The target is a DUF5675 domain-containing protein from a prokaryotic dsDNA virus: MKLLTIKRIQQDDCTIGIINFGNNRAYTLELPWKNNAKNISRIPSGRYICSVGYSEKNGDMISVHNVPQRTFIQIHKGNFTRDIEGCILVGDSIKDIDSDGLPDVTNSKNTLDKIISYVGESSFILDIL

The starting design is a 63-residue minibinder: QSAIEKEIERLIKEFERLTNGRNPLTQAFKDLFSYLRKHGTESTFKQLANIIKSDIEEYKAAQ

Computed backbone of the complex, before any changes:
């Protein structure tokens, strides 16, 4: 299985990071750590089995499996922290697009498509540091 | 410019030099640093520095 890694930096109201996949990188956006609380916390650091899937809400996405005490954790398209309920967003740049003092990611769908193309239809390991 | 910011600049230059400018993480570190100079805190700078240090050590170990 392929191995992807996320390295995280936590701010007060969000978590930003870098995801590495092969010879590529992108940025990640998550909620802050709030003791793994549903809908308000990023997920714990650790290794997760992941697979590509489809959801009606998000379209093409990546399911993150076996997250302790959580369900429906995904890597999916999206730009803003306010739209995350414990999932992981990806993008090709990190900026404050709407001037709200919180980070945003850009080109999220295209970035997700690159990651999905890299992993293919195989399961993979996500190592969140 | 603070001491930790100067250290991050040094670490990015060291990583860029070690990788001959061929590793996409160099630009990722530059972009993230640029973002954090506007929006980050000393804590976020320390976290970034630790990430870059770790990647430098990983690169050296893989050579």
């Amino acid at each position: 299985m392929k191995l992807l890694t996320i390295k995280r930096i936590q701010q007060d109201d969000c978590t930003i990071g870098i995801i590495n996949f092969g010879n590529n990188r992108a940025y990640t956006l998550e909620l802050p750590w709030k003791n793994n609380a549903k809908n308000i916390s990023r997920i714990p650091s650790g290794r997760y089995i992941c697979s590509v899937g489809y959801s009606e809400k998000n379209g093409d996405m990546i399911s993150v499996h076996n997250v302790p005490q959580r369900t429906f954790i995904q890597i999916h398209k999206g730009n803003f922290t306010r739209d995350i309920e414990g999932c992981i967003l990806v993008g090709d740049s990190i900026k404050d697009i709407d001037s709200d003092g919180l980070p945003d990611v850009t080109n999220s769908k295209n970035t997700l498509d690159k990651i999905i193309s890299y992993v293919g239809e195989s399961s993979f390991i996500l190592d969140i540091l | 410019q603070s001491a930790i910011e100067k250290e991050i600049e040094r670490l990015i230059k060291e990583f860029e030099r070690l990788t001959n400018g061929r590793n996409p993480l160099t630009q990722a570190f530059k972009d993230l640093f640029s973002y954090l100079r506007k929006h980050g805190t000393e804590s976020t700078f320390k976290q970034l520095a630790n990430i870059i240090k770790s990647d430098i050590e990983e690169y050296k170990a893989a050579q």

The site lies mostly on the target's strands, where Ile9, Ile16 and Ile18 form a hydrophobic patch, joined by Lys7, Gln11, Arg25, Tyr27 and Ile94. The binder's second helix spans this surface, while its third runs along target Lys7 to Gln11. All structures and outcomes here are computed, and none is measured.

Each candidate carries mutations in the binder and is compared with the parent, the best design so far.

## Candidate 1: Tyr35 and Thr44

Tyr35 to Leu is paired with Thr44 to Ile. Tyr35, in the second helix, rests against target Ile16, Ile94, Lys95 and Pro103, while Thr44, in the third, meets Ile9 and Gln11. With this pair, the binder is predicted to end up binding far worse.

Leu35 keeps only Ile94, Ile44 keeps only Gln11, and binder His39 loses its backbone hydrogen bond to Gln11. Losing the broad aromatic ring is a plausible cause, though either mutation may contribute.

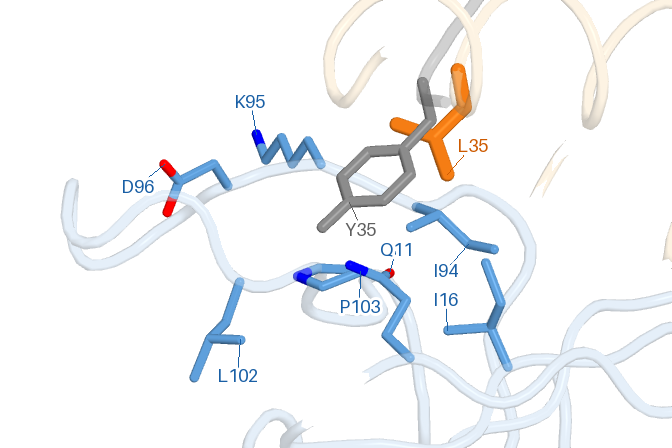
Tyr35 to Leu near target Ile16, Ile94 and Pro103, with the old side chain gray, the new one orange and target residues blue. Here and below, any dashes link polar atoms that lie close in one sampled model; the discussion ignores those that don't recur across predictions.

## Candidate 2: His39

His39 to Tyr changes a second-helix residue that makes a backbone hydrogen bond to target Gln11 and touches Asp96. The predicted outcome for target engagement is essentially no change, and the parent stays.

Tyr39 only grazes both partners, suggesting that these contacts contribute little.

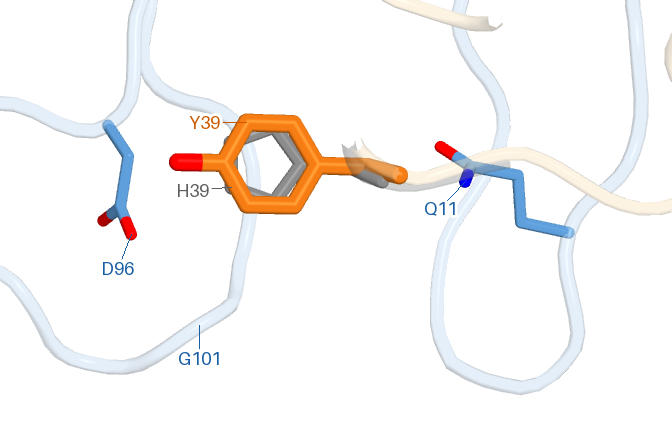
His39 to Tyr beside target Gln11 and Asp96.

## Candidate 3: Asp31 and Leu48

Asp31 to Trp replaces a second-helix residue hydrogen-bonded to target Tyr27, and Leu48 to Ile alters a third-helix contact with Ile9. The pair makes predicted binding much weaker.

Trp31 trades the hydrogen bond for packing against target Tyr27 and Ser93, while Ile48 still reaches Ile9. The bulky ring may fit poorly, or the beta-branched isoleucine may unsettle its helix.

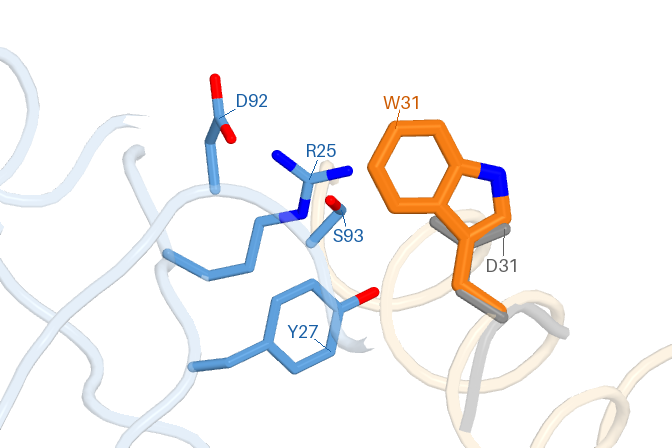
Asp31 to Trp beside target Tyr27 and Ser93.

## Candidate 4: His39 and Gln47

His39 to Asn, next to target Gln11 and Asp96, comes with Gln47 to Ile. Gln47, in the third helix, lies against target Ile9 and hydrogen-bonds to the backbone of Gln10. Computed affinity turns out far lower.

Asn39 retains the bond to Gln11 but leaves Asp96. Ile47 keeps Ile9 but has no polar group for Gln10, and binder Thr44 loses Gln11. A looser hold on this strand may be responsible, although neither mutation is isolated.

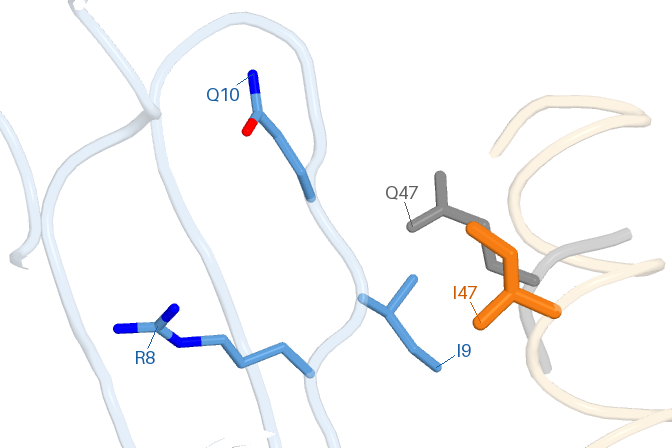
Gln47 to Ile beside target Ile9 and Gln10.

## Candidate 5: Asp55

Asp55 to Glu lengthens a third-helix side chain that forms a salt bridge with target Lys7. The binder is expected to end up binding about as well as before, so the parent remains.

Glu55 preserves the bridge and adds packing against Lys7, apparently to little effect.

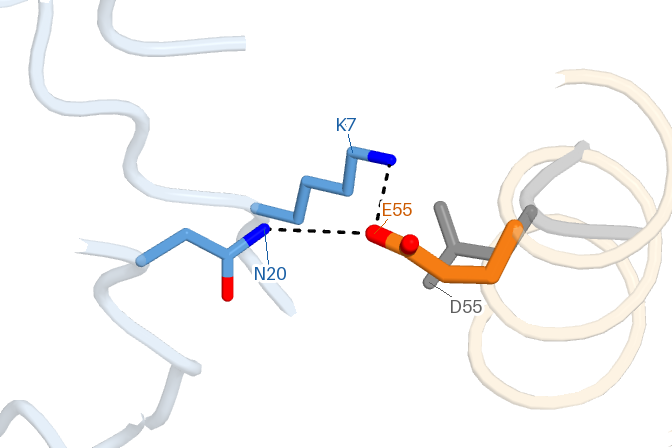
Asp55 to Glu beside target Lys7 and Asn20.

## Candidate 6: Tyr35

Tyr35 to Lys replaces the ring that covers target Ile16, Ile94, Lys95 and Pro103. The modelled outcome for engagement is a large loss.

The binder can no longer be placed reliably, so its new contacts are unknown. A flexible, charged chain is probably a poor substitute on this largely nonpolar surface.

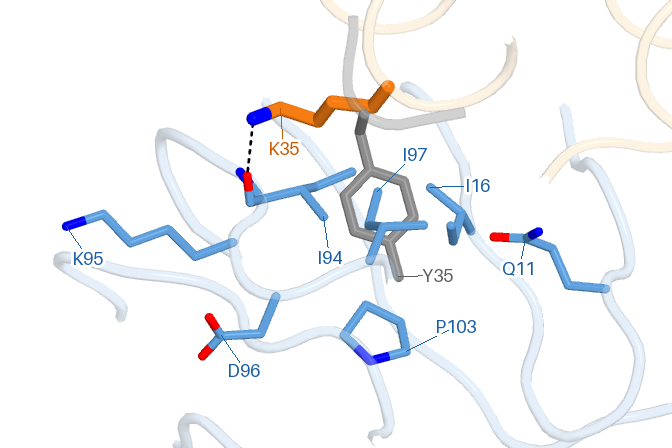
Tyr35 to Lys with target Ile16, Ile94 and Pro103.

## Candidate 7: Leu25 and Phe29

Leu25 to Val and Phe29 to Arg both fall in the second helix, where the leucine touches target Arg25 and the phenylalanine touches Ile18. Together they make predicted binding far weaker.

Both new residues keep the same partners, so contacts alone do not explain the drop. Placing a charge against Ile18 may be costly, as may valine's low helix propensity.

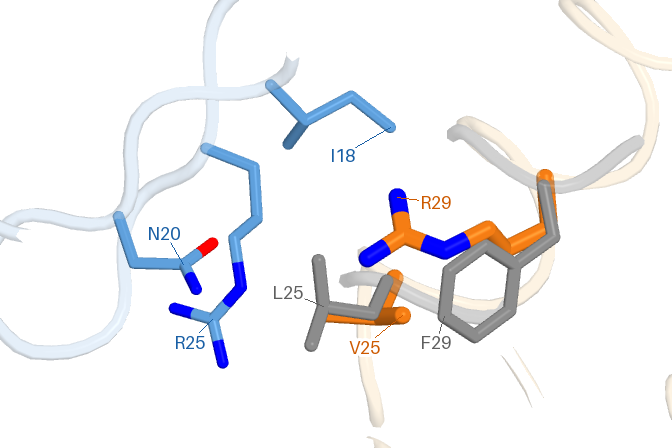
Leu25 to Val and Phe29 to Arg beside target Ile18 and Arg25.

## Candidate 8: Leu32 and Leu48

Leu32 to Phe accompanies Leu48 to Tyr. Leu32, in the second helix, sits on target Ile9, Ile16 and Ile18, and Leu48 shares Ile9. Predicted affinity turns out much lower.

No dependable bound arrangement emerges. The larger rings may crowd the centre of the interface, but their effects cannot be separated.

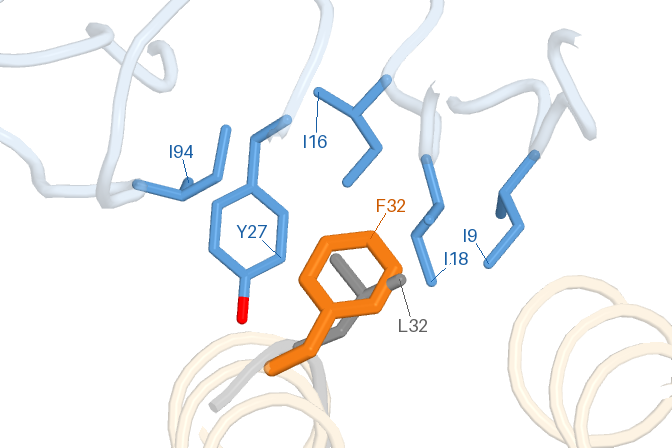
Leu32 to Phe with target Ile9, Ile16 and Ile18.

## Candidate 9: Leu36 and Gln47

Leu36 to Phe enlarges a second-helix residue that just skims target Ile9, Gln11 and Ile16. Gln47 to Glu replaces the amide bonded to the target's Gln10 backbone. The binder ends up with about the same predicted binding, and neither mutation is kept.

Phe36 now packs against those neighbours, while Glu47 keeps Ile9 but loses the hydrogen bond. Binder Leu32 shifts from target Ile9 and Ile16 toward Tyr27. Gains and losses may cancel.

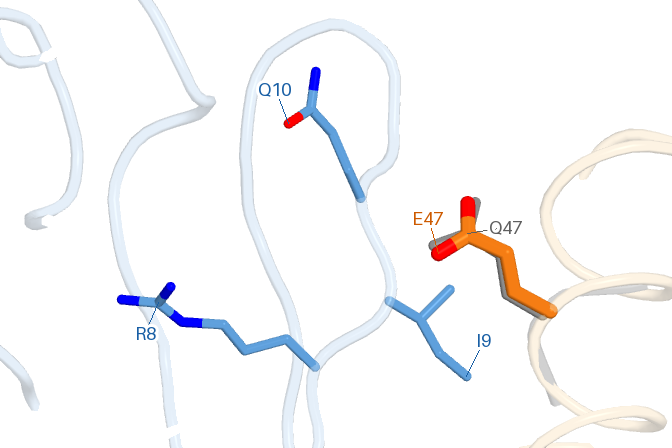
Gln47 to Glu beside target Ile9 and Gln10.

## Candidate 10: Leu25 and Leu36

Leu25 to Arg changes a contact with target Arg25, and Leu36 to Ile changes a light touch on Ile9, Gln11 and Ile16. The computed outcome for engagement is a loss.

The new arginine lies against target Asn20 and Arg25 and hydrogen-bonds to the former, while Ile36 brushes only Ile16. Repulsion between the arginines, or a poorer fit at position 36, could outweigh the added bond.

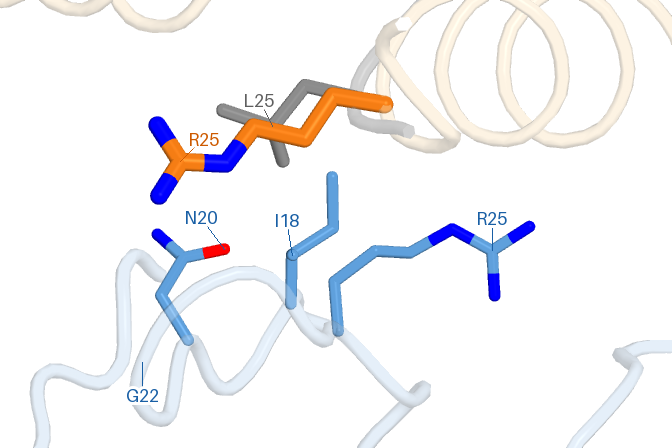
Leu25 to Arg beside target Asn20 and Arg25.

## Candidate 11: Asp55

Asp55 to Ser puts a small, neutral residue in place of a salt-bridge partner of target Lys7. The mutation makes predicted binding stronger, and this candidate becomes the parent.

Ser55 hardly reaches Lys7. Binder Leu32 again trades target Ile9 and Ile16 for Tyr27, but that shift brings no net gain in candidate 9, so the contacts leave the improvement unexplained. Binder Glu58 also pairs with Lys7, which may make the acid at position 55 dispensable.

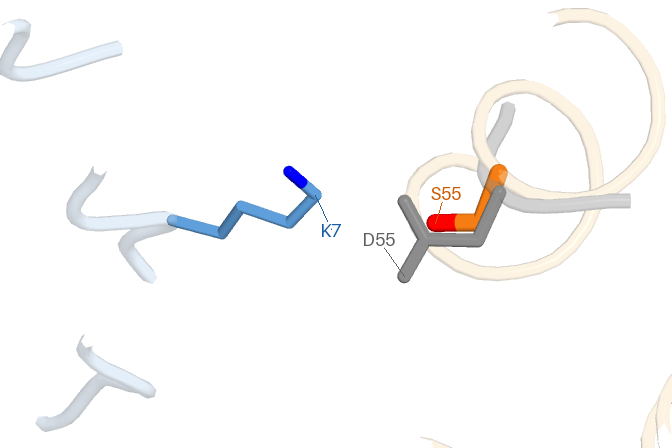
Asp55 to Ser beside target Lys7.

## Candidate 12: Asn23 and Ala28

Asn23 to Asp changes a binder loop residue with no lasting target contact. Ala28 to Met extends a second-helix residue that touches target Ile18, Arg25 and Tyr27. Computed affinity turns out higher, and both mutations join Ser55 in the new parent.

Asp23 forms a salt bridge with target Arg25. Met28 keeps alanine's partners and adds target Ala26 and a backbone hydrogen bond to Tyr27. Nearby, binder Leu25 gains target Ile18 and Arg25, and Leu32 exchanges Ile18 for Ile9, while binder Pro24 and Asp31 release target Asn24 and Tyr27, respectively. Charge pairing and fuller packing could each explain the gain.

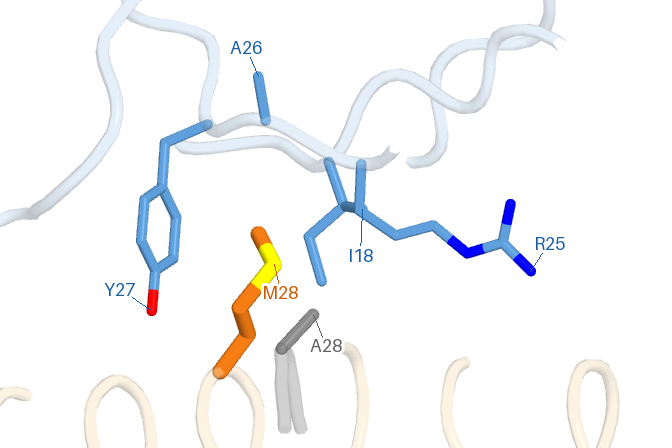
Ala28 to Met beside target Ile18, Arg25, Ala26 and Tyr27.

## Candidate 13: Thr44

Thr44 to Ser removes a methyl group from a residue touching target Ile9 and Gln11. The binder is predicted to end up binding much as before, and the parent is retained.

Ser44 makes only faint contact with either, so this packing seems to matter little.

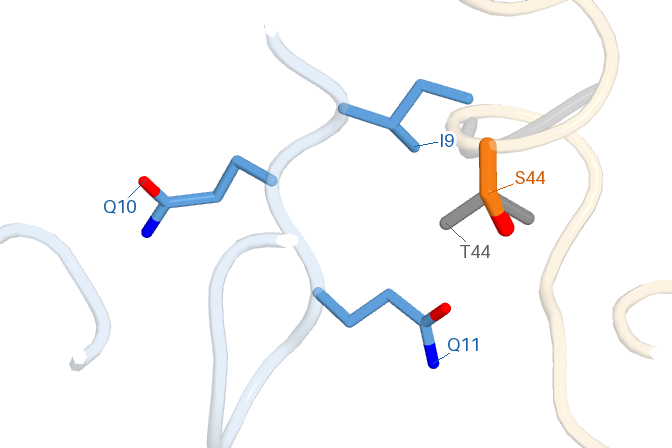
Thr44 to Ser beside target Ile9 and Gln11.

## Candidate 14: Gln47

Gln47 to His changes the side chain that meets target Ile9 and bonds to the Gln10 backbone. The expected outcome for engagement is a loss.

His47 keeps Ile9 without the hydrogen bond, and binder Leu32 gains target Tyr27. The bond probably helps, and its loss in candidate 9 may be offset by Phe36.

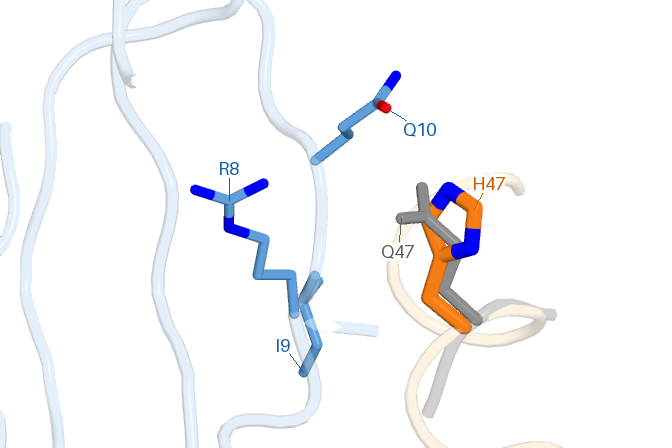
Gln47 to His beside target Ile9 and Gln10.

## Candidate 15: Leu32

Leu32 to Asn puts a polar residue of similar size where the parent touches target Ile9. This makes modelled binding far weaker.

Asn32 only grazes target Ile9, Ile16 and Tyr27, and binder His39 loses its bond to Gln11. An amide here probably gives up water without finding hydrogen-bond partners among the isoleucines.

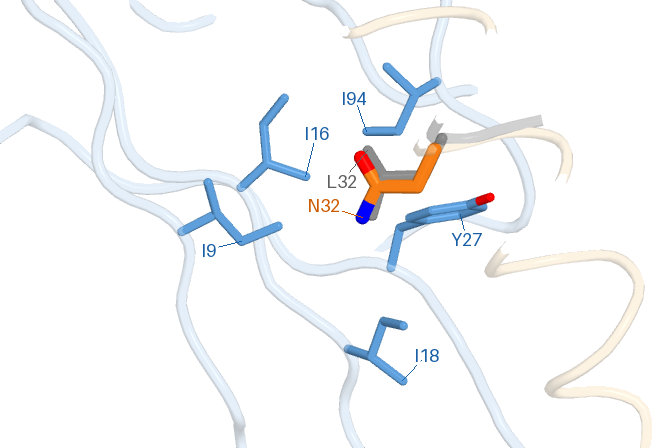
Leu32 to Asn beside target Ile9, Ile16 and Tyr27.

## Candidate 16: Leu32 and Gln47

Leu32 to Lys comes with Gln47 to Met. Both original residues touch target Ile9, and Gln47 also bonds to the Gln10 backbone. Predicted affinity turns out far lower.

The binder's placement is too uncertain to assign contacts. Burying lysine's charge is a likely penalty, and methionine cannot replace the amide as a hydrogen-bond donor.

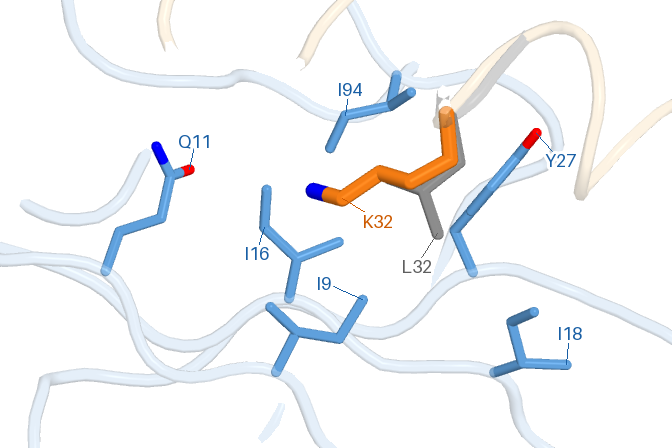
Leu32 to Lys, laid onto the parent's pose, with target Ile9, Ile16 and Ile18.

## Candidate 17: Asn20 and Lys53

Asn20 to Gln lies in a binder loop and Lys53 to Arg in the third helix, and neither original residue consistently touches the target. The binder is expected to end up binding about as well as the parent, which stays.

The new residues also make no lasting contact, as might be expected of conservative changes outside the interface.

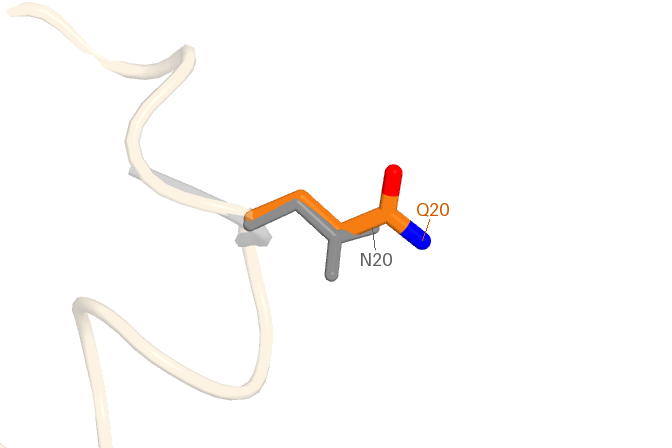
Asn20 to Gln, with no target residue close enough to be drawn.

## What this target wants

The best design is candidate 12, which carries Asn23 to Asp, Ala28 to Met and Asp55 to Ser. It has a confidently modelled interface and is predicted to bind far better than the start: QSAIEKEIERLIKEFERLTNGRDPLTQMFKDLFSYLRKHGTESTFKQLANIIKSSIEEYKAAQ

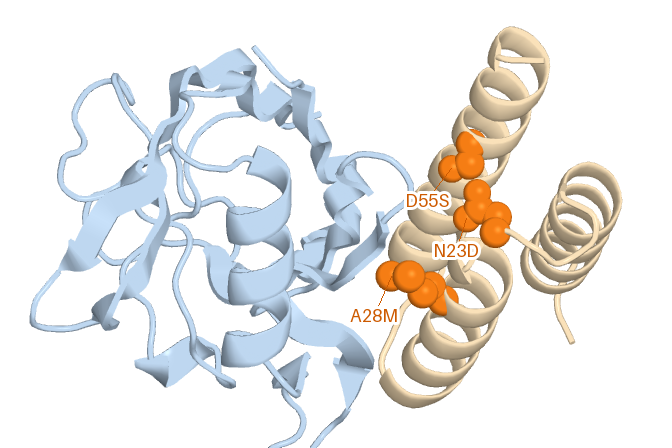
The final complex, with the target pale blue, the binder pale orange and side chains that differ from the start as orange spheres.

The predictions favor nonpolar cover for the target's isoleucines. The clearest cases are binder Leu32 against target Ile9 and Tyr35 against Ile16 and Pro103. Binder Leu25, Phe29 and Leu48 also appear worth keeping, though they are changed only in paired mutations, and the untested Ile51 adds packing on target Lys7 and Ile9.

Around that centre, they favor an acid at position 23 together with methionine at 28, facing target Arg25 and its strand, and glutamine at 47 to reach the Gln10 backbone. Serine is preferred to an acid at 55, with binder Ser54 and Glu58 engaging target Lys7. Positions 39 and 44 tolerate tyrosine and serine, respectively.

The predictions argue against a polar or charged residue at 32 and against lysine at 35. Less certainly, they disfavor arginine at 25 or 29 and added aromatic bulk at 31, 32 or 48.